A lone arginine stands out in the binding site of this anti-sigma factor antagonist, at the edge of a surface made largely of leucines, isoleucines and serines. A 71-residue minibinder meets that surface with its second and third helices.

Target: MKYTVEKTEKYVLFQLHEEKLTSITAPDLKTELVTLNAEGFNNIILNMTDVKYADSSGLSSILIGNRVCNNSGGLFVMCNVNDHVMKLLKISQLDTILTLLPTVEEGIDAVFLHEIQGDLEDEESAE

Starting binder: SPYAEEYRRESRRLIDRFRAIQAAGDGPASEDAFFDLFEDAVDLLVRMDDNGVKLDREERAFFRSLRRALA

Structure prediction before any mutation:
């Protein structure tokens, strides 16, 4: 599976360089997202710029990435999703539970906002 | 429509699998089974959309419950 990963203090920027997110590539994506979260990266931005097609196996790997990030208190963001993949997300109604944003920059903004909300909640609990 | 009858039968089989997985209890095997079921459910949804067949009430409730279980 072809991809690039940029790790920062606050998030991972994961760009998938596969044109098809199907049963061939989806297991590898699942493994990488779960591994990154297990390494302590609670916020993952999945950049879908190069992805032209996905199927139900691809959606399953995306859902797993979303679940592990949410379970660790972080945010999973998908960016640059094309019309074909967006239609699949809407048919399955996953657009109601996933964070979908047009650009990576908006995804980064969403991560920082999410971290601010978490910090405010933690400060209340510390008393 | 011959498509609608077929999709109703496929939906019933998916719903029966969902109930069986819930009855078997929680665990890693249960989680894998829900994701496998989700993939089949999405494949059915795509075929229903392609053929203009709408979900009935029971099917909408099932897909909502499955989505919540995986969220």
């Amino acid at each position: 599976m072809k991809y690039t990963v940029e790790k920062t203090e606050k998030y991972v920027l994961f760009q998938l360089h596969e044109e098809k997110l199907t049963s061939i590539t989806a297991p590898d994506l699942k493994t990488e997202l779960v591994t990154l979260n297990a390494e302590g990266f609670n916020n993952i931005i999945l950049n879908m710029t190069d992805v032209k097609y996905a199927d139900s196996s691809g959606l399953s790997s995306i859902l797993i990435g979303n679940r592990v990030c949410n379970n660790s208190g972080g945010l999973f963001v998908m960016c640059n999703v094309n019309d074909h993949v967006m239609k699949l997300l809407k048919i399955s109604q996953l657009d109601t539970i996933l964070t979908l944003l047009p650009t990576v920059e908006e995804g980064i903004d969403a991560v920082f906002l999410h971290e601010i909300q978490g910090d405010l909640e933690d400060e209340e609990s510390a008393e | 429509s011959p498509y609608a009858e077929e999709y109703r039968r496929e939906s019933r089989r998916l719903i029966d699998r969902f109930r069986a997985i819930q009855a078997a209890g929680d665990g890693p095997a249960s989680e894998d089974a829900f994701f496998d079921l989700f993939e089949d459910a999405v494949d059915l949804l795509v075929r229903m959309d392609d053929n203009g067949v709408k979900l009935d009430r029971e099917e909408r409730a099932f897909f909502r419950s499955l989505r919540r279980a995986l969220a």

All structures and binding effects here come from computation, not experiment. Each step alters the best design so far and is compared with it.

## Step 1: Leu45

Changing the binder's leucine 45 to lysine is predicted to weaken binding greatly. Both side chains touch target Ile91, but lysine brings a charge to a hydrophobic partner, a plausible cost. Binder Asp49 also loses contact with Ile91.

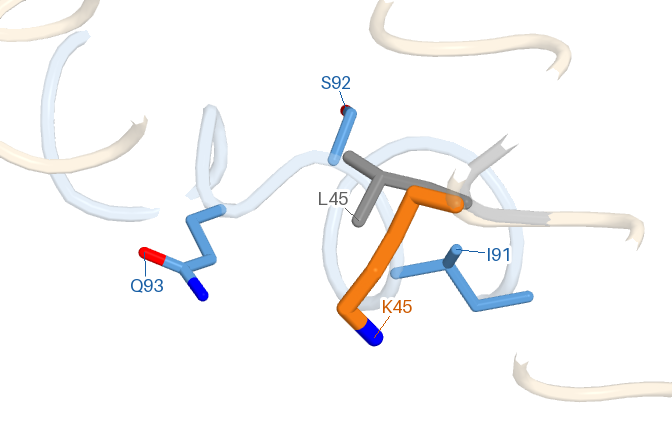
Leucine 45 to lysine near target Ile91, with the old side chain gray, the new one orange and target residues blue. Only one of the repeated predictions is pictured each time, with dashes for its possible hydrogen bonds; the text goes by what most predictions agree on, which may be fewer bonds.

## Step 2: Glu39, Arg67, Leu70

Together, glutamate 39 to arginine, arginine 67 to threonine and leucine 70 to aspartate weaken predicted binding. Position 39 loses its hydrogen bonds to target Ser57 and Ser60, position 67 its hydrogen bond to target Gln93, and position 70 its contact with target Leu63. The blame cannot be apportioned.

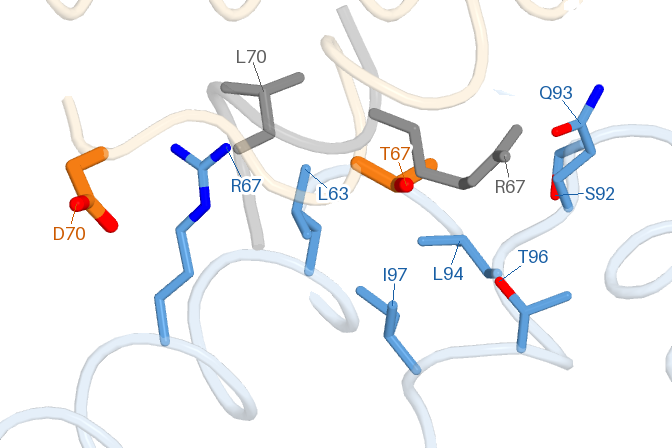
Arginine 67 to threonine and leucine 70 to aspartate, with target Leu63, Gln93 and Leu94.

## Step 3: Asp49

A large loss of predicted binding follows from aspartate 49 to alanine. Alanine touches target Ile91 just as aspartate does, so the contacts leave this unexplained.

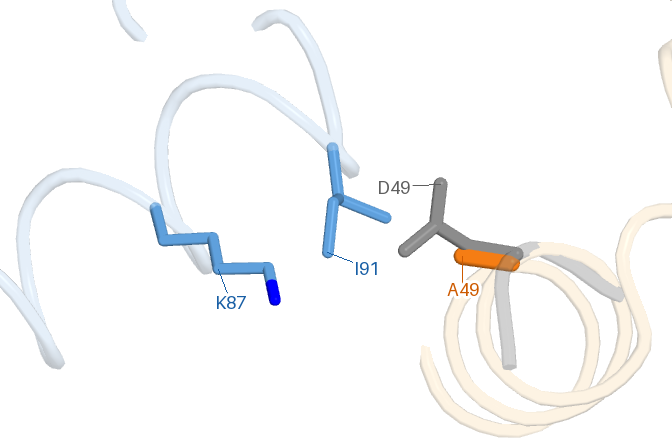
Aspartate 49 to alanine near target Lys87 and Ile91.

## Step 4: Asp49, Leu70, Ala71

Aspartate 49 to leucine, leucine 70 to methionine and alanine 71 to glutamine are predicted to weaken binding sharply. The original residues touch target Ile91, Leu63 and Ile97, respectively, but the variant has no reliable placement. Given step 3, losing the aspartate is a suspect.

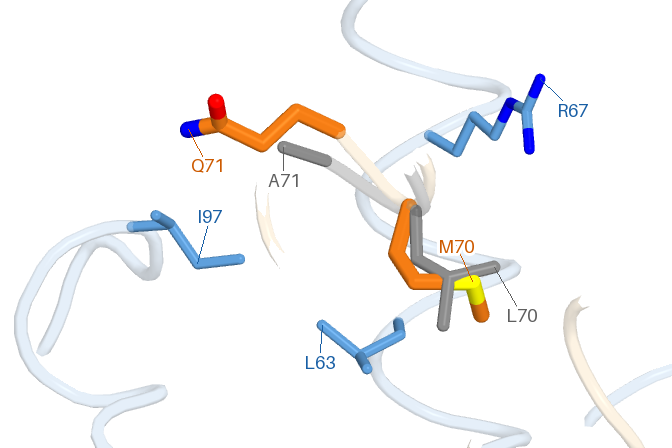
Leucine 70 to methionine and alanine 71 to glutamine, with target Leu63, Arg67 and Ile97.

## Step 5: Phe35

Phenylalanine 35 to tyrosine leaves predicted binding about the same. The ring stays against target Ile64 while losing Leu63, so an added hydroxyl seems tolerable. Phenylalanine is kept.

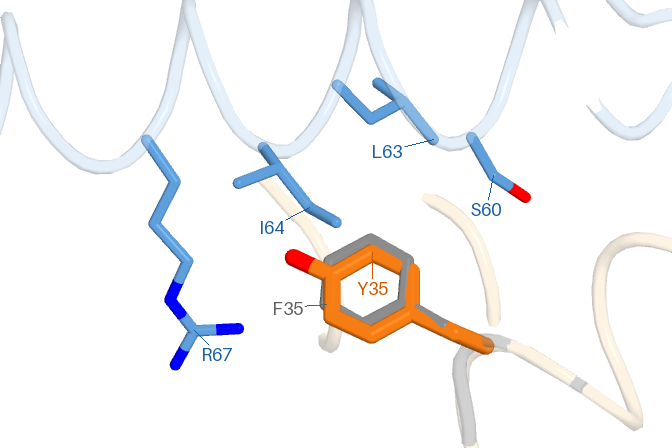
Phenylalanine 35 to tyrosine beside target Leu63 and Ile64.

## Step 6: Glu39, Arg67, Ala71

Binding is predicted to weaken with glutamate 39 to proline, arginine 67 to alanine and alanine 71 to valine. Pro39 and Ala67 only graze the target, forfeiting hydrogen bonds to its serines and Gln93, and proline may also strain the helix. Val71 retains contact with target Ile97 and adds a backbone hydrogen bond to target Arg67, apparently too little to compensate.

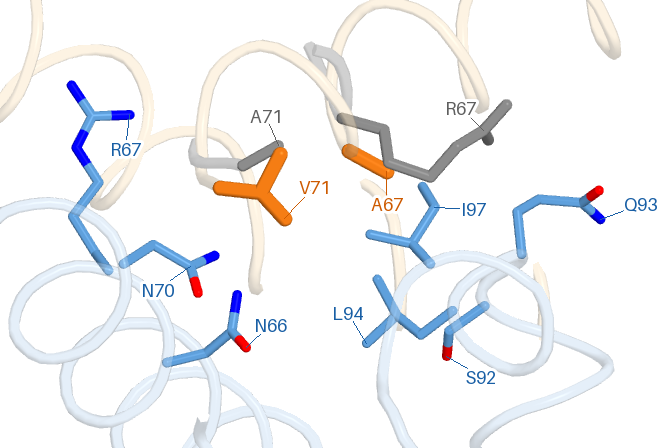
Arginine 67 to alanine and alanine 71 to valine, with target Arg67, Gln93 and Ile97.

## Step 7: Glu31, Phe35, Glu39

Glutamate 31 to glycine, phenylalanine 35 to glutamate and glutamate 39 to aspartate greatly weaken predicted binding. No dependable complex emerges. The original residues supply a salt bridge to target Arg67, hydrophobic cover for Leu63 and Ile64, and hydrogen bonds to serines, any of which might be missed.

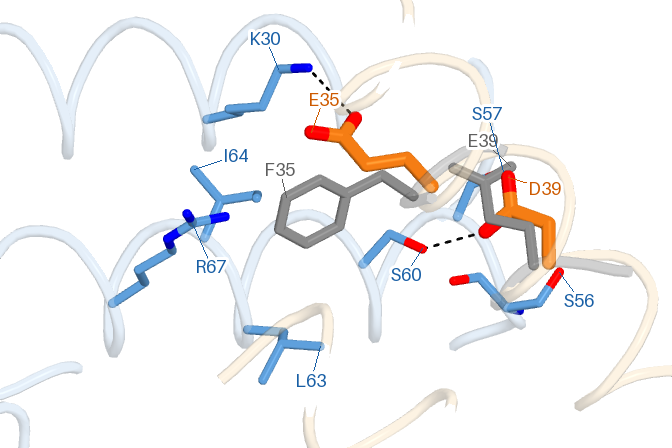
Glutamate 39 to aspartate and phenylalanine 35 to glutamate, with target Ser57, Ser60, Leu63 and Ile64.

## Step 8: Leu45

With leucine 45 to tyrosine, predicted binding is far weaker. Tyrosine only brushes target Ile91, where leucine sits against it, and binder Ala69 loses its backbone hydrogen bond to target Arg67. New contacts elsewhere do not compensate. Taken with lysine, this suggests a preference for a compact, nonpolar side chain.

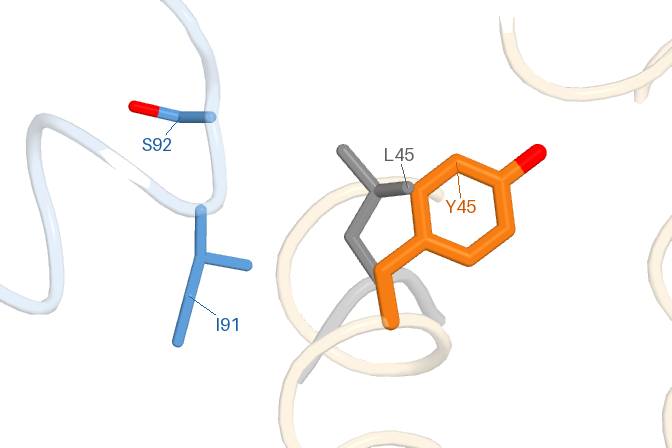
Leucine 45 to tyrosine near target Ile91 and Ser92.

## Step 9: Phe38, Glu39, Asp49

Combining phenylalanine 38 to leucine, glutamate 39 to tyrosine and aspartate 49 to phenylalanine is predicted to weaken binding severely. The binder's position becomes uncertain. Gone are the ring spanning target Leu59, Ser60, Leu63 and Leu94, the carboxylate facing the serines and the sensitive Asp49, so no single cause stands out.

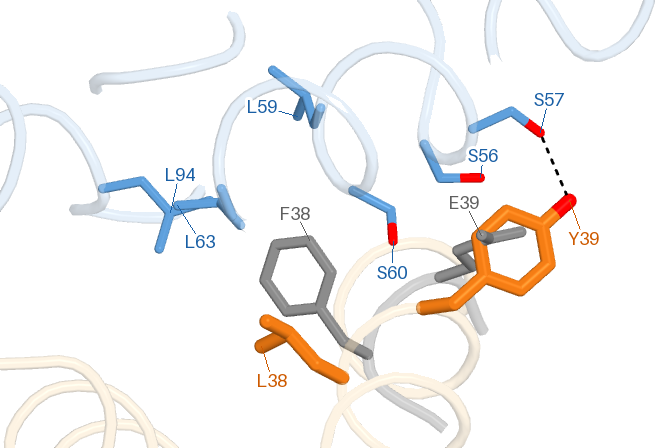
Glutamate 39 to tyrosine and phenylalanine 38 to leucine, with target Ser57, Ser60, Leu63 and Leu94.

## Step 10: Phe38

Phenylalanine 38 to histidine is predicted to weaken binding. Histidine still reaches target Leu63 and Leu94 but not Leu59 or Ser60, and binder Glu39 loses its hydrogen bond to Ser60. A polar ring probably suits this leucine-rich patch poorly.

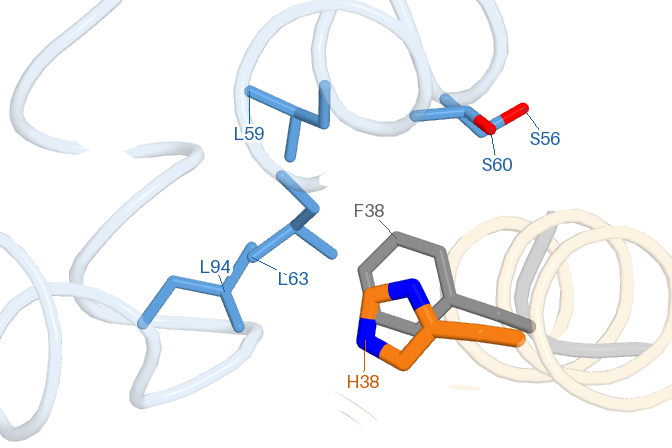
Phenylalanine 38 to histidine among target Leu59, Leu63 and Leu94.

## Step 11: Glu31

Glutamate 31 to leucine is predicted to strengthen binding, and is carried forward. The salt bridge to target Arg67 disappears, and leucine scarcely meets that residue. However, the backbones of binder Leu70 and Ala71 now hydrogen-bond to it. Perhaps the arginine, released from glutamate, is better accommodated at the end of the third helix.

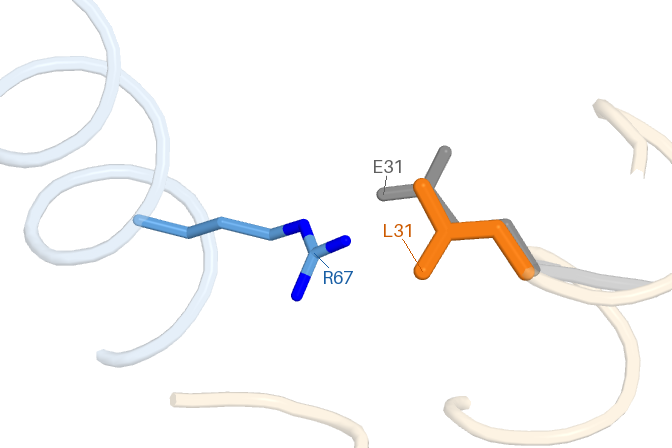
Glutamate 31 to leucine beside target Arg67.

## Step 12: Leu70

Predicted binding weakens with leucine 70 to methionine. The backbone hydrogen bond to target Arg67 survives, but contact with target Leu63 does not. Leucine's branched shape may fit better there.

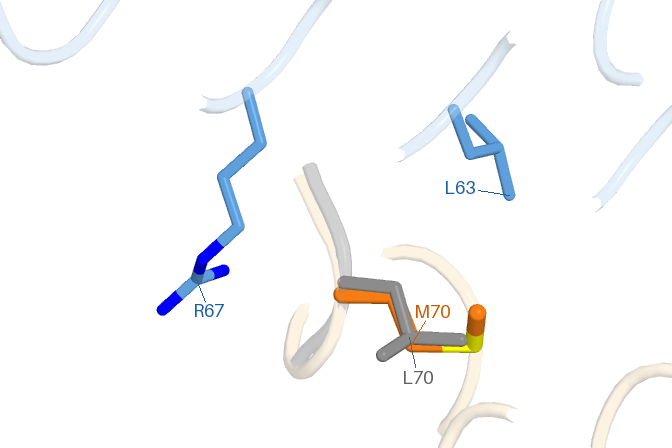
Leucine 70 to methionine near target Leu63 and Arg67.

## Step 13: Phe63

Phenylalanine 63 to tyrosine makes little difference to predicted binding. Neither ring has a lasting contact with the target, which fits that result. The substitution is not kept at this step.

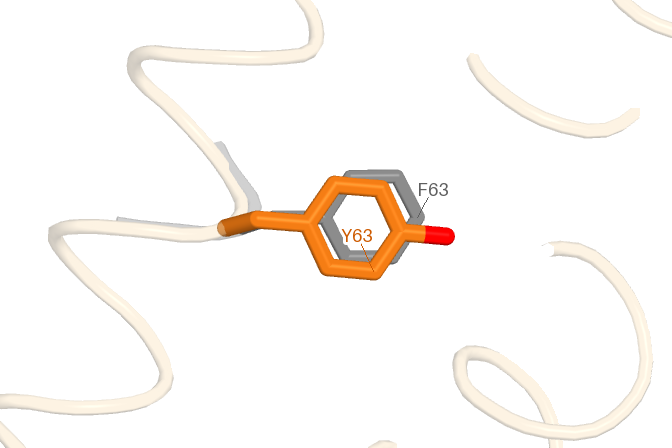
Phenylalanine 63 to tyrosine, with no target residue close enough to draw.

## Step 14: Phe38

After phenylalanine 38 to methionine, predicted binding is essentially unchanged. Of the ring's partners, methionine retains only target Leu94, while binder Leu31 and Phe35 gain contact with target Arg67. Since methionine is tolerated and histidine is not, hydrophobicity may matter more than aromaticity. Phenylalanine stays.

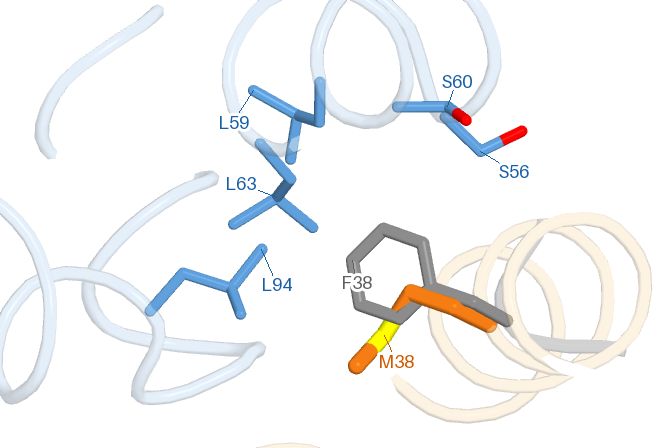
Phenylalanine 38 to methionine among target Leu59, Leu63 and Leu94.

## Step 15: Ala41, Phe63, Ala71

Alanine 41 to threonine, phenylalanine 63 to tyrosine and alanine 71 to glutamine together strengthen predicted binding, and all are carried forward. Position 41 has no persistent target contact before or after. Tyr63 now lies against target Ser92 and Gln93, hydrogen-bonding to the Ser92 backbone. Gln71 keeps the backbone hydrogen bond to target Arg67 and adds contact with Ile97. Tyrosine alone was neutral, so the credit belongs to the set.

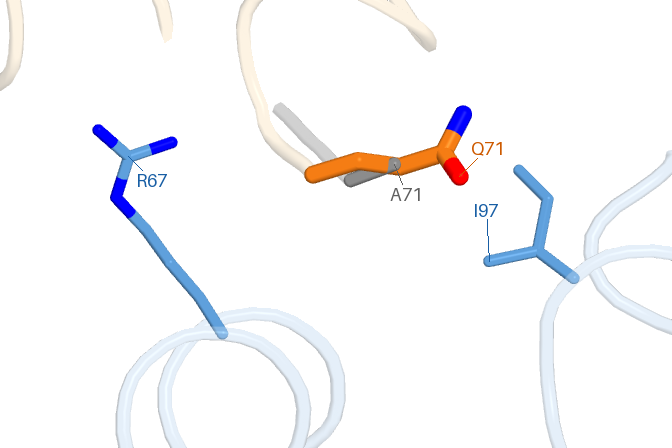
Alanine 71 to glutamine near target Arg67 and Ile97.

## Step 16: Asp26, Glu39, Asp49

Aspartate 26 to glutamate, glutamate 39 to methionine and aspartate 49 to tyrosine are predicted to weaken binding drastically. No binding arrangement can be trusted. Asp26 sits in a loop without regular target contact, so replacing the serines' partner Glu39, or Asp49 beside target Ile91, is the likelier cause.

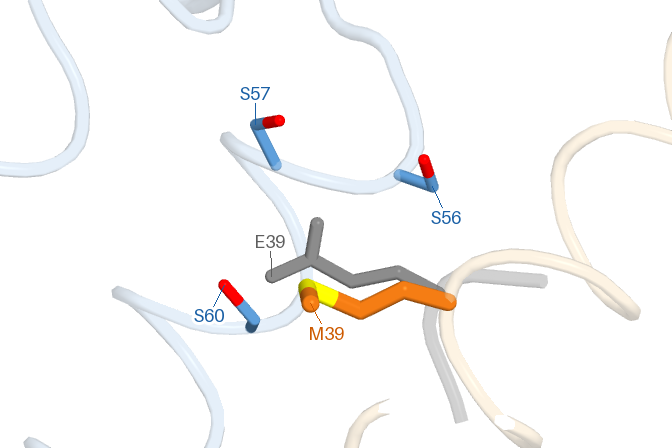
Glutamate 39 to methionine near target Ser56, Ser57 and Ser60.

## What the target wants

The best design overall comes from step 15, carrying Leu31, Thr41, Tyr63 and Gln71. Its interface is modelled with confidence, and its predicted binding is far stronger than the starting design's.

Final binder: SPYAEEYRRESRRLIDRFRAIQAAGDGPASLDAFFDLFEDTVDLLVRMDDNGVKLDREERAFYRSLRRALQ

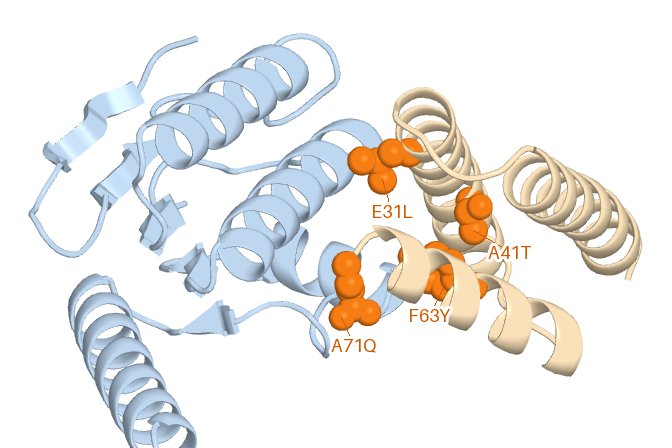
The final complex, with the target pale blue, the binder pale orange and side chains that differ from the start as orange spheres.

The predictions favor a hydrophobic center over target Leu59, Leu63, Ile64 and Leu94: phenylalanine or tyrosine at binder position 35, phenylalanine or methionine at 38, and leucine at 70. Alongside it, binder Glu39 and Asp43 hydrogen-bond to the target's serines, and binder Arg67 to Gln93, though none was tested alone.

Target Arg67 appears to prefer backbone hydrogen bonds from the binder's tail, with leucine at 31, over a salt bridge to glutamate. Thr41, Tyr63 and Gln71 are favored as a group.

Near target Ile91, the predictions favor keeping binder Leu45 and Asp49, although Leu45 has no steady contact in the final model. They argue against lysine or tyrosine at 45, histidine at 38, methionine at 70, and giving up the aspartate at 49.